Nanobody mutations against a Bifidobacterium FeoA family protein

The target was a FeoA family protein from Bifidobacterium, or possibly one domain of it. Members of this family are generally associated with ferrous iron uptake.

Target sequence: MTLRDCPRGVRVVVDDVDLDDRHRFRLREIGLARGVELRVIQRGVFGGRVIAFGDERIALDGGTARAVHVRLARDEAKRNDENGDRNEC

The binder was a nanobody of 125 residues.

Starting sequence: QVQLQESGGGLVQAGGSLRLSCAASGRTFSISIMGWFRQAPGKEREFVAAIYLGDGSTKYVDSVKGRFTISRDNSKNTVYLEMNSLKPEDTAVYYCGAVRSFGRIMISYDMYAYWGQGTQVTVSS

Predicted starting complex, target first:
């Protein structure tokens, strides 16, 4: 799934960043790369996402949000399976 | 974390001028865009103007173009909104917003991560 698909408050891990080298490098400079755990804290009406990881809060446009591939964090996947519902942020 | 403090609001007659200030403190290296939104009673918070702190590029809502100017002073972590030719319909609480973003100024309030408490601007006829 991508950040575009990600519900608010769910912890996810970056699996891949499918962007050109310049854009990918800029995101990596701020710490957004494969293996980074983050969550979506706001969902913009035009498909943008505000994400949080560590002390950083970053707005990504809808195109970038579709290009950042994520998977559920191990604890979130276990919690969702056991409870059957997702928590909101 | 980033704290924003607005100042400069007040009461002014139509045709008058005000200058709003928004001082940022805390982790200010974590923001790249600062801007102004306003909310009149019974209305949604609407975009007014924003500035990209890196290159100084700006964006304005059409209703304020030519009357309002946003500027920055990076040495003070402060942005300003110069409001000229004020009209009664400019009456609102003005909020300063900030976020880190790459490549574009966000015009939707739900894309901003940090907010001030607001400052009242009242324009009498």
């Amino acid at each position: 799934m991508t950040l575009r698909d990600c519900p608010r408050g769910v912890r996810v891990v970056v699996d891949d960043v499918d962007l050109d080298d310049r854009h990918r490098f800029r995101l990596r400079e701020i710490g957004l790369a494969r293996g980074v755990e983050l969550r979506v804290i706001q969902r913009g009406v035009f498909g943008g996402r505000v994400i949080a990881f560590g002390d950083e809060r970053i707005a990504l446009d809808g195109g970038t949000a579709r290009a950042v591939h994520v998977r559920l964090a191990r604890d979130e996947a276990k919690r969702n399976d056991e409870n059957g519902d997702r928590n909101e942020c | 974390q980033v704290q924003l403090q607005e100042s400069g609001g007040g009461l002014v007659q139509a045709g008058g001028s005000l200058r709003l200030s928004c001082a940022a403190s805390g982790r200010t290296f974590s923001i790249s865009i600062m801007g102004w939104f306003r909310q009149a009673p019974g209305k949604e918070r609407e975009f007014v103007a924003a500035i990209y702190l890196g290159d100084g590029s700006t964006k304005y809502v059409d209703s304020v173009k030519g009357r309002f100017t946003i500027s920055r002073d990076n040495s003070k972590n402060t942005v300003y909104l110069e409001m000229n030719s004020l009209k009664p319909e400019d009456t609102a609480v003005y909020y300063c917003g900030a976020v880190r973003s790459f490549g574009r100024i966000m015009i939707s309030y739900d894309m901003y991560a940090y907010w001030g408490q607001g400052t009242q601007v009242t324009v009498s006829s």

Residues are numbered sequentially along each chain, without an antibody numbering scheme. The site on the target included a helical patch (H23, R26, L27, I30), a stretch of strand and loop from Q42 to V50, and a segment from D55 to D61 with both charged and nonpolar side chains. The starting nanobody met it mostly through CDR3, with CDR1 reaching the target's acidic D55 and E56.

All structures here were computed, and the effects on binding, however plausible, are predictions that were never measured. A script chose the mutations, and each variant was compared with the parent sequence, meaning the best design up to that point. Every mutation is in the nanobody, and in CDR3 unless noted.

1. R104->V replaced an arginine that had no consistent contact with the target. The mutation was predicted to be harmless, with no real gain either, and was not kept. The valine only grazed target D61, while the nanobody's M106 picked up a contact with target A59. Position 104 seemed too peripheral for this loss of charge and length to matter.

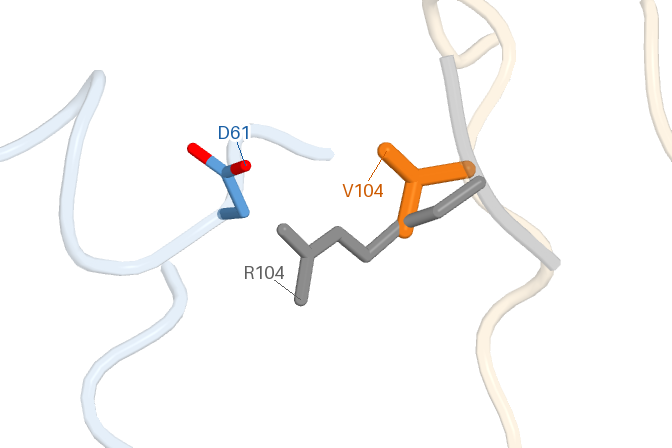
R104->V beside target D61, with the old side chain in gray, the new one in orange and target residues in blue. Only one of the repeated predictions is pictured each time, with dashes for its possible hydrogen bonds; the text counts only contacts that most of the models share.

2. Y114->F removed the hydroxyl from a tyrosine that lay against target R57. Computed binding went down, and the parent sequence stayed. The variant could not be placed reliably on the target, so there were no new contacts to interpret. Phenylalanine keeps the ring, which suggests that the hydroxyl mattered, perhaps by suiting the polar surroundings of the arginine or by supporting the nanobody's own loop.

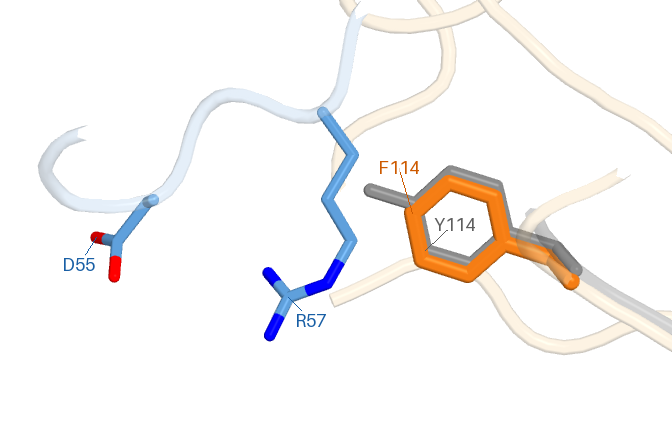
Y114->F with target D55 and R57.

3. S108->D put an acidic side chain in place of a serine that just brushed target V45. Computed binding went up, and this variant became the parent sequence. The aspartate rested against target G44 and V45 and hydrogen-bonded to the V45 backbone, while the neighboring I107 gained contact with target F46. A carboxylate is a good acceptor for an exposed backbone NH, so it probably anchored this part of CDR3 to the target loop.

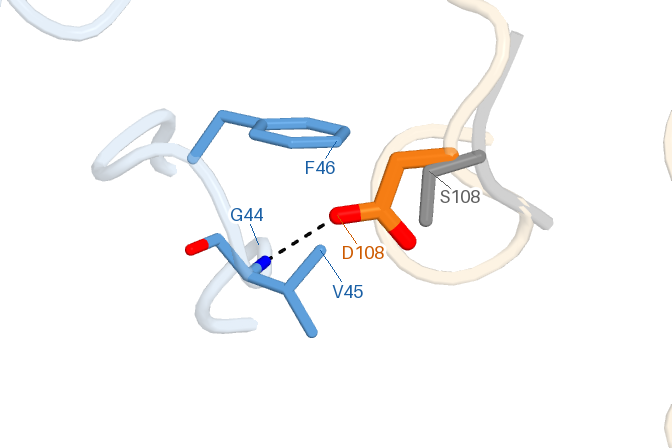
S108->D with target G44, V45 and F46.

4. D110->N and M111->D were made together. The backbone of D110 had hydrogen-bonded to target Q42, and M111 had lain across target G44, G48, R49, V50 and A59. The pair was predicted to be very harmful and was dropped. No dependable model of the complex emerged. Glycines and small nonpolar residues make a natural bed for methionine and a costly place to bury a charge, so M111->D was a plausible cause, although this variant alone could not separate the two mutations.

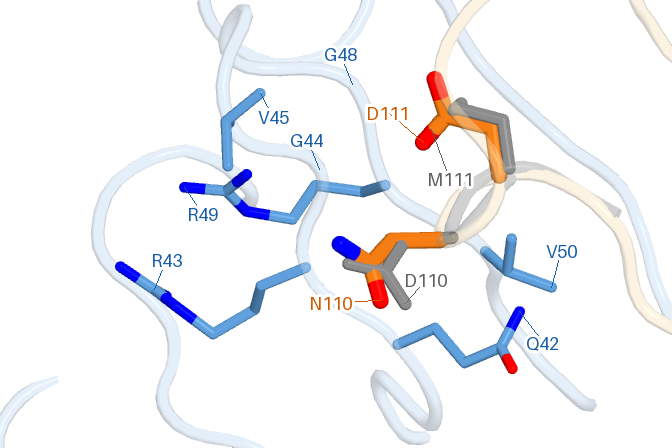
M111->D and D110->N with target Q42, R43, G44, V45, G48, R49 and V50.

5. R27->N, in CDR1, changed an arginine that formed a salt bridge with target E56. Computed binding fell, so the arginine was retained. The nanobody's position on the target became uncertain. Asparagine is shorter and neutral, and it probably could not stand in for a long, positive side chain at this acidic edge of the site.

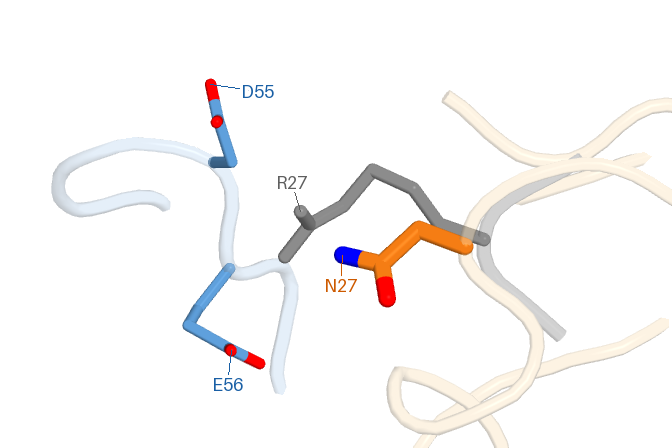
R27->N with target D55 and E56.

6. R27->Y in CDR1 was combined with F102->E. The arginine had paired with target E56, and the phenylalanine had nestled among target R26, L27, I30 and I58. The combination was predicted to be harmful and was set aside. Y27 made no lasting contact with the target. E102 formed a salt bridge with target R26 and still touched L27 and I30, but lost I58. The new ion pair apparently did not make up for losing the old one and removing a ring from a largely nonpolar patch, though the cost of each mutation was unresolved.

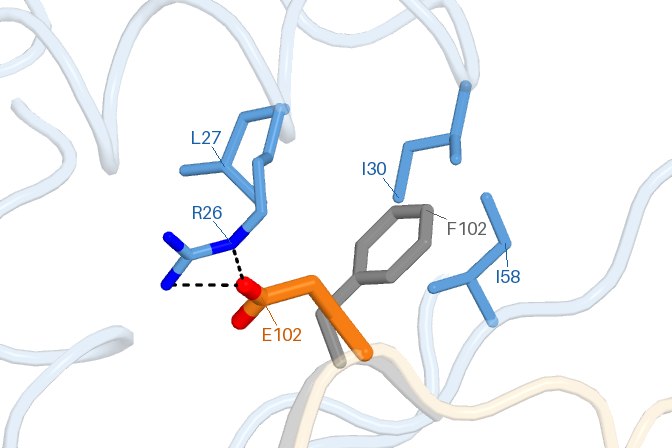
F102->E with target R26, L27, I30 and I58.

7. Y112->W enlarged an aromatic residue whose link to the target was a hydrogen bond from its own backbone to Q42. Computed binding stayed about level, and the parent sequence was unchanged. Tryptophan kept that bond, and the nanobody's F102 gained a backbone-to-backbone hydrogen bond with target A59. Since position 112 engaged the target through its main chain, a bigger ring likely had little to add.

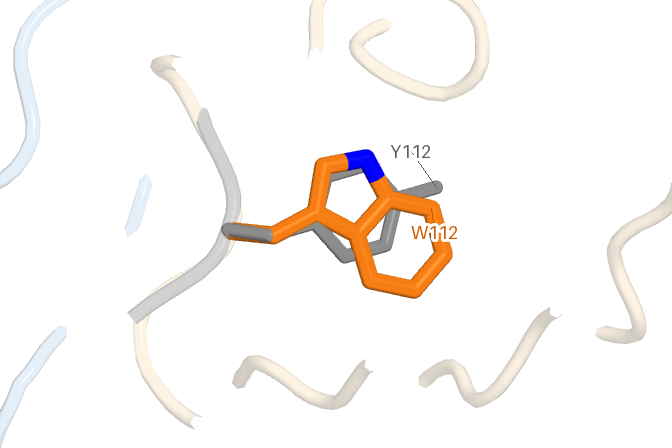
Y112->W, with no target residue close enough to be drawn.

8. S101->T and I107->P came as a pair. The serine had made only glancing contact with target A59, while the isoleucine had leaned on target F46. Together they were predicted to be helpful, and both were carried forward. T101 lightly touched target I58 and A59, and P107 had no regular contact with the target. The clearer change was at the nanobody's F102, which gained contacts with target H23 and T64 and a backbone hydrogen bond with A59. Branched threonine and cyclic proline both restrict the backbone, so they may have held CDR3 in a better-fitting shape, but neither could be credited alone.

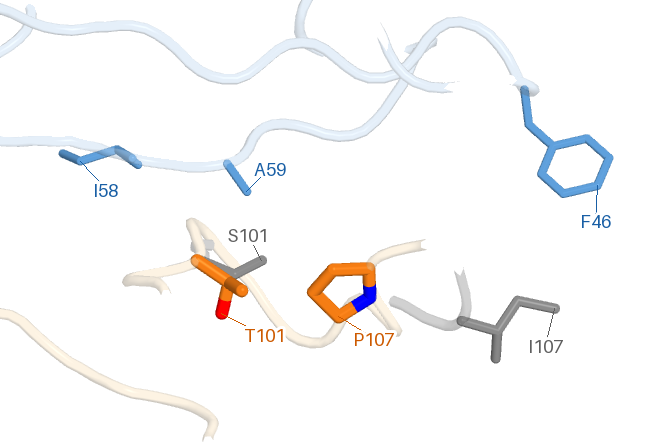
S101->T and I107->P with target F46, I58 and A59.

9. R100->I altered a residue with several roles: it lay against target I30 and I58, formed a salt bridge with E56, and hydrogen-bonded to A59 backbone to backbone. Computed binding dropped sharply, and the variant was discarded. The modelling gave no trustworthy bound arrangement. Arginine offers a long nonpolar stem with a charged tip, and isoleucine could presumably imitate only the stem, leaving target E56 without this partner.

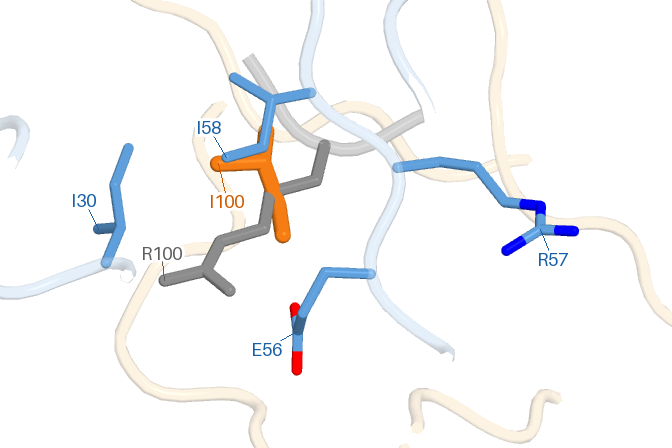
R100->I with target I30, E56, R57 and I58.

10. D110->N was made by itself, at an aspartate that by then only skimmed target Q42, R43, G44, V45 and V50. Computed binding rose substantially, giving a new parent sequence. The backbone of N110 hydrogen-bonded to target Q42, and the nanobody's M106 gained contact with target F46. Asparagine keeps the size of aspartate without the charge, which may have eased repulsion from the nanobody's nearby D108 or lowered the cost of shedding water. The result also pointed to M111->D as the likely problem in variant 4, although the parent sequence had changed in between.

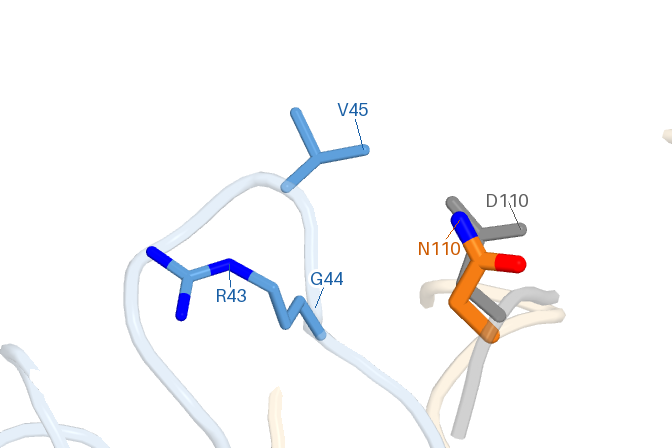
D110->N with target R43, G44 and V45.

11. R100->Y was paired with Y114->Q. R100 had touched target I30, paired with E56 and bonded to the A59 backbone, while Y114 had rested on target R57. This variant was predicted to be strongly harmful and went no further. Y100 contacted target I30 and I58 and kept the backbone bond, but the salt bridge was gone, and Q114 hardly reached R57. The nanobody also lost the contacts of F102 with target H23, I105 with target A59, and M106 with target F46. Either mutation could have contributed, since both positions had been sensitive on their own. As in variant 9, a nonpolar surface at 100 did not appear to replace the charge.

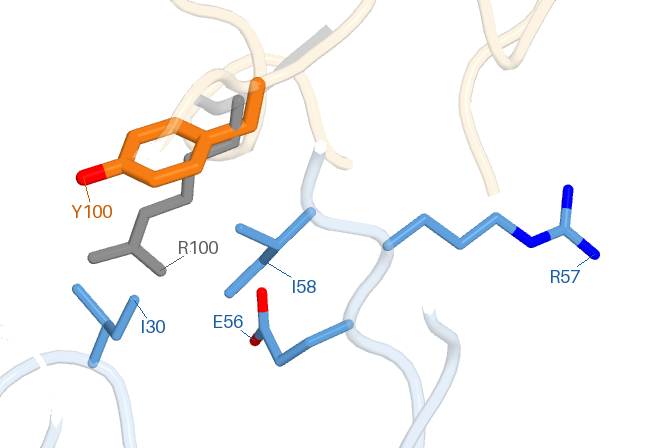
R100->Y with target I30, E56, R57 and I58.

12. T101->V swapped a hydroxyl for a methyl group on a residue in light contact with target I58 and A59. The prediction was that this was harmless but no improvement, so threonine stayed. Valine still grazed target A59, though the nanobody's I105 lost its contact there. The two side chains have nearly the same branched shape, suggesting that the hydroxyl was dispensable.

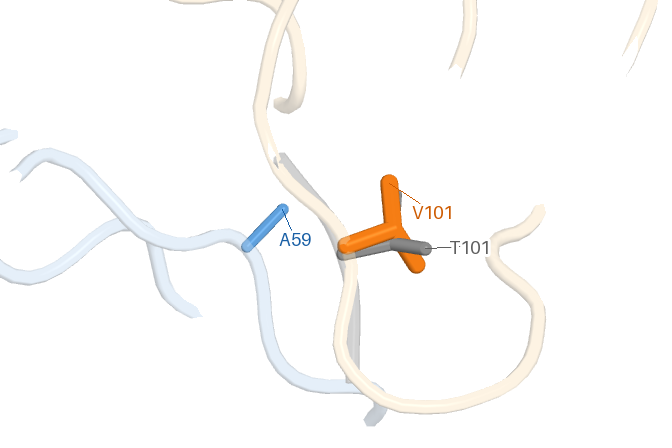
T101->V with target A59.

13. T101->N placed an amide at the same position, where threonine sat loosely beside target I58 and A59. Computed binding went down steeply, and the mutation was rejected. Asparagine still brushed target A59, so the contacts did not explain a loss this large. Serine, threonine and valine had all been workable here, and one possible reading is that the longer polar group disturbed the loop between the nanobody's R100 and F102.

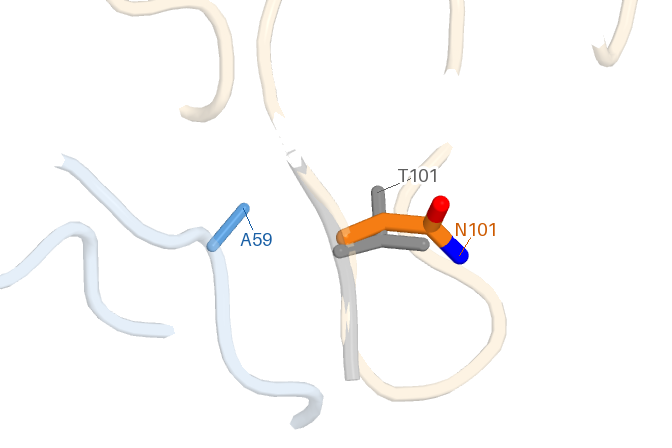
T101->N with target A59.

14. F102->Y added a hydroxyl to the ring that sat among target H23, R26, L27, I30 and T64, at a residue whose backbone bonded to that of A59. There was little change in computed binding, and phenylalanine remained. Tyrosine kept the backbone bond and the contacts with target R26, L27, I30 and T64, and formed hydrogen bonds to both the side chain and backbone of H23. Such bonds replace ones to water, which may be why they brought no net gain. The shared ring seemed to be what counted.

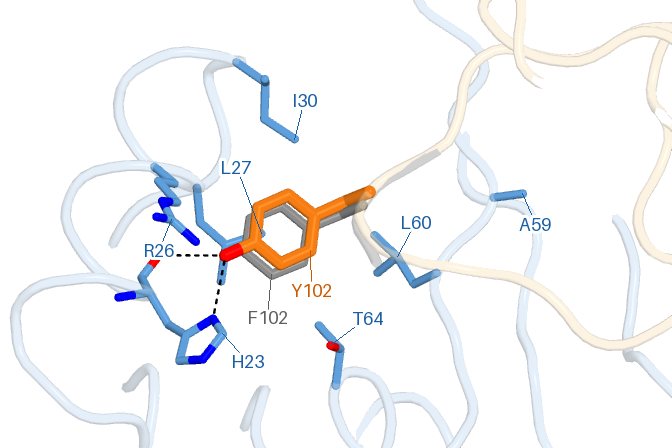
F102->Y with target H23, R26, L27, I30, A59, L60 and T64.

15. M106->V shortened a side chain that lay against target F46. The swap was predicted to be essentially neutral and was not adopted. Valine also reached target F46, while the nanobody's M111 lost contact with target R49. A smaller nonpolar group was apparently enough beside this aromatic ring.

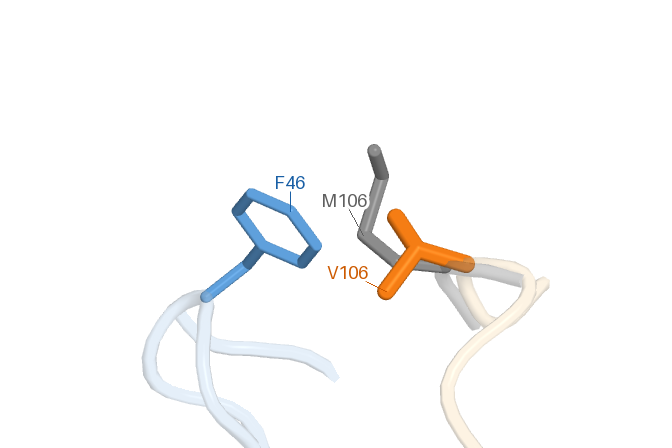
M106->V with target F46.

16. D108->A and N110->E were introduced together. D108 had lain along target G44, V45 and F46 and hydrogen-bonded to the V45 backbone, and N110 had bonded through its own backbone to target Q42. Computed binding fell a long way, and neither mutation was kept. A108 no longer engaged the target. E110 kept the Q42 bond, pressed against target Q42 and G44, and took over the bond to the V45 backbone. The nanobody's R27 and I105 gained contacts with target D55 and D61, respectively, but M106 lost target F46 and Y112 lost its bond to target Q42. The acid had in effect moved from 108 to 110, undoing features of two earlier gains, so either change could have been costly.

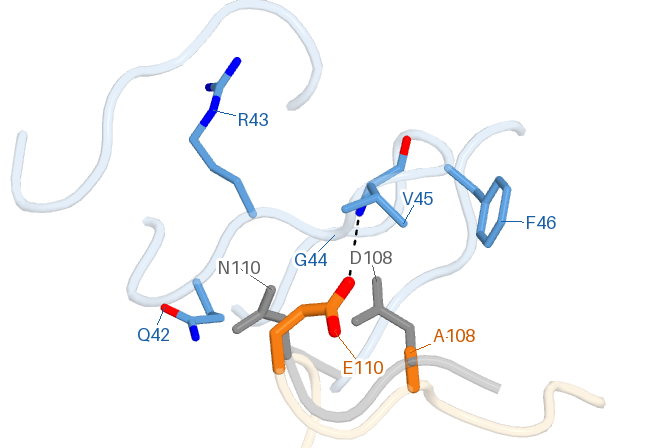
N110->E and D108->A with target Q42, R43, G44, V45 and F46.

17. S30->K, in CDR1, put a positive side chain where serine had been in marginal contact with target E56. It was predicted to be harmful, and the parent sequence stood. The lysine did lie against target E56 and form a salt bridge, and the nanobody's T101 gained a hydrogen bond to the target A59 backbone. However, R100 lost target I30, and F102 lost target H23 and T64. E56 already had two arginine partners, so another cation may have added little while shifting CDR3 away from the helical patch.

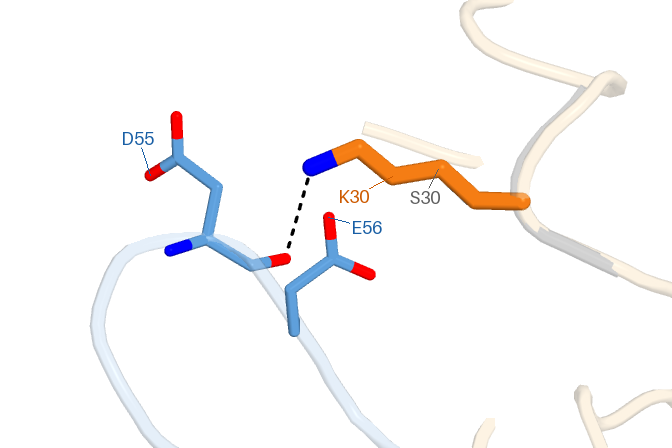
S30->K with target D55 and E56.

The best design overall was variant 10, which carried S101->T, I107->P, S108->D and D110->N. Its computed binding was far above that of the starting nanobody, and its interface was modelled with confidence.

Final sequence: QVQLQESGGGLVQAGGSLRLSCAASGRTFSISIMGWFRQAPGKEREFVAAIYLGDGSTKYVDSVKGRFTISRDNSKNTVYLEMNSLKPEDTAVYYCGAVRTFGRIMPDYNMYAYWGQGTQVTVSS

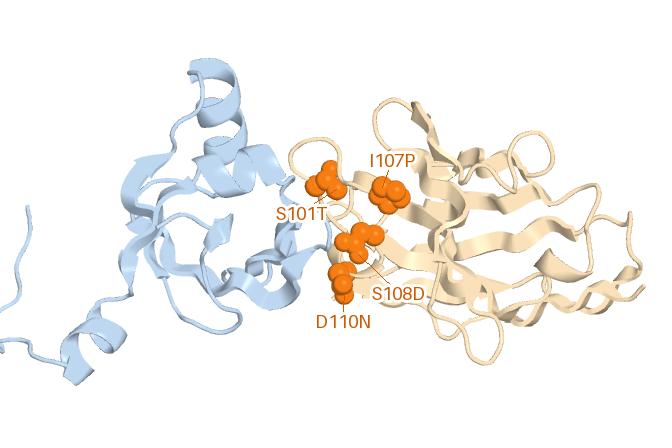
The final complex, with the target in pale blue, the nanobody in pale orange and the side chains that differ from the start as orange spheres.

The predictions favored a binder that met target E56 with arginines at 27 and 100 and laid an aromatic ring at 102, either phenylalanine or tyrosine, against the helical patch. They favored methionine at 111 over the target surface around G48, V50 and A59, and tyrosine at 114 against target R57. Along target Q42 to F46, the preferred arrangement was aspartate at 108 to bond with the V45 backbone, neutral asparagine at 110, and a nonpolar residue at 106. Backbone hydrogen bonds from 100 and 102 to target A59, and from 110 and 112 to target Q42, completed the interface. A compact residue at 101 with proline at 107 suited the loop, while 104 and 112 each tolerated a different side chain.

The changes to avoid, by these predictions, were removing the charge at 27 or 100, dropping the hydroxyl at 114, and placing asparagine at 101 or lysine at 30. Acids at 102 and 111 also looked unfavorable, though they were tried only alongside other mutations, as did moving the acid from 108 to 110. A new salt bridge was not enough to raise computed binding when existing nonpolar contacts were lost with it.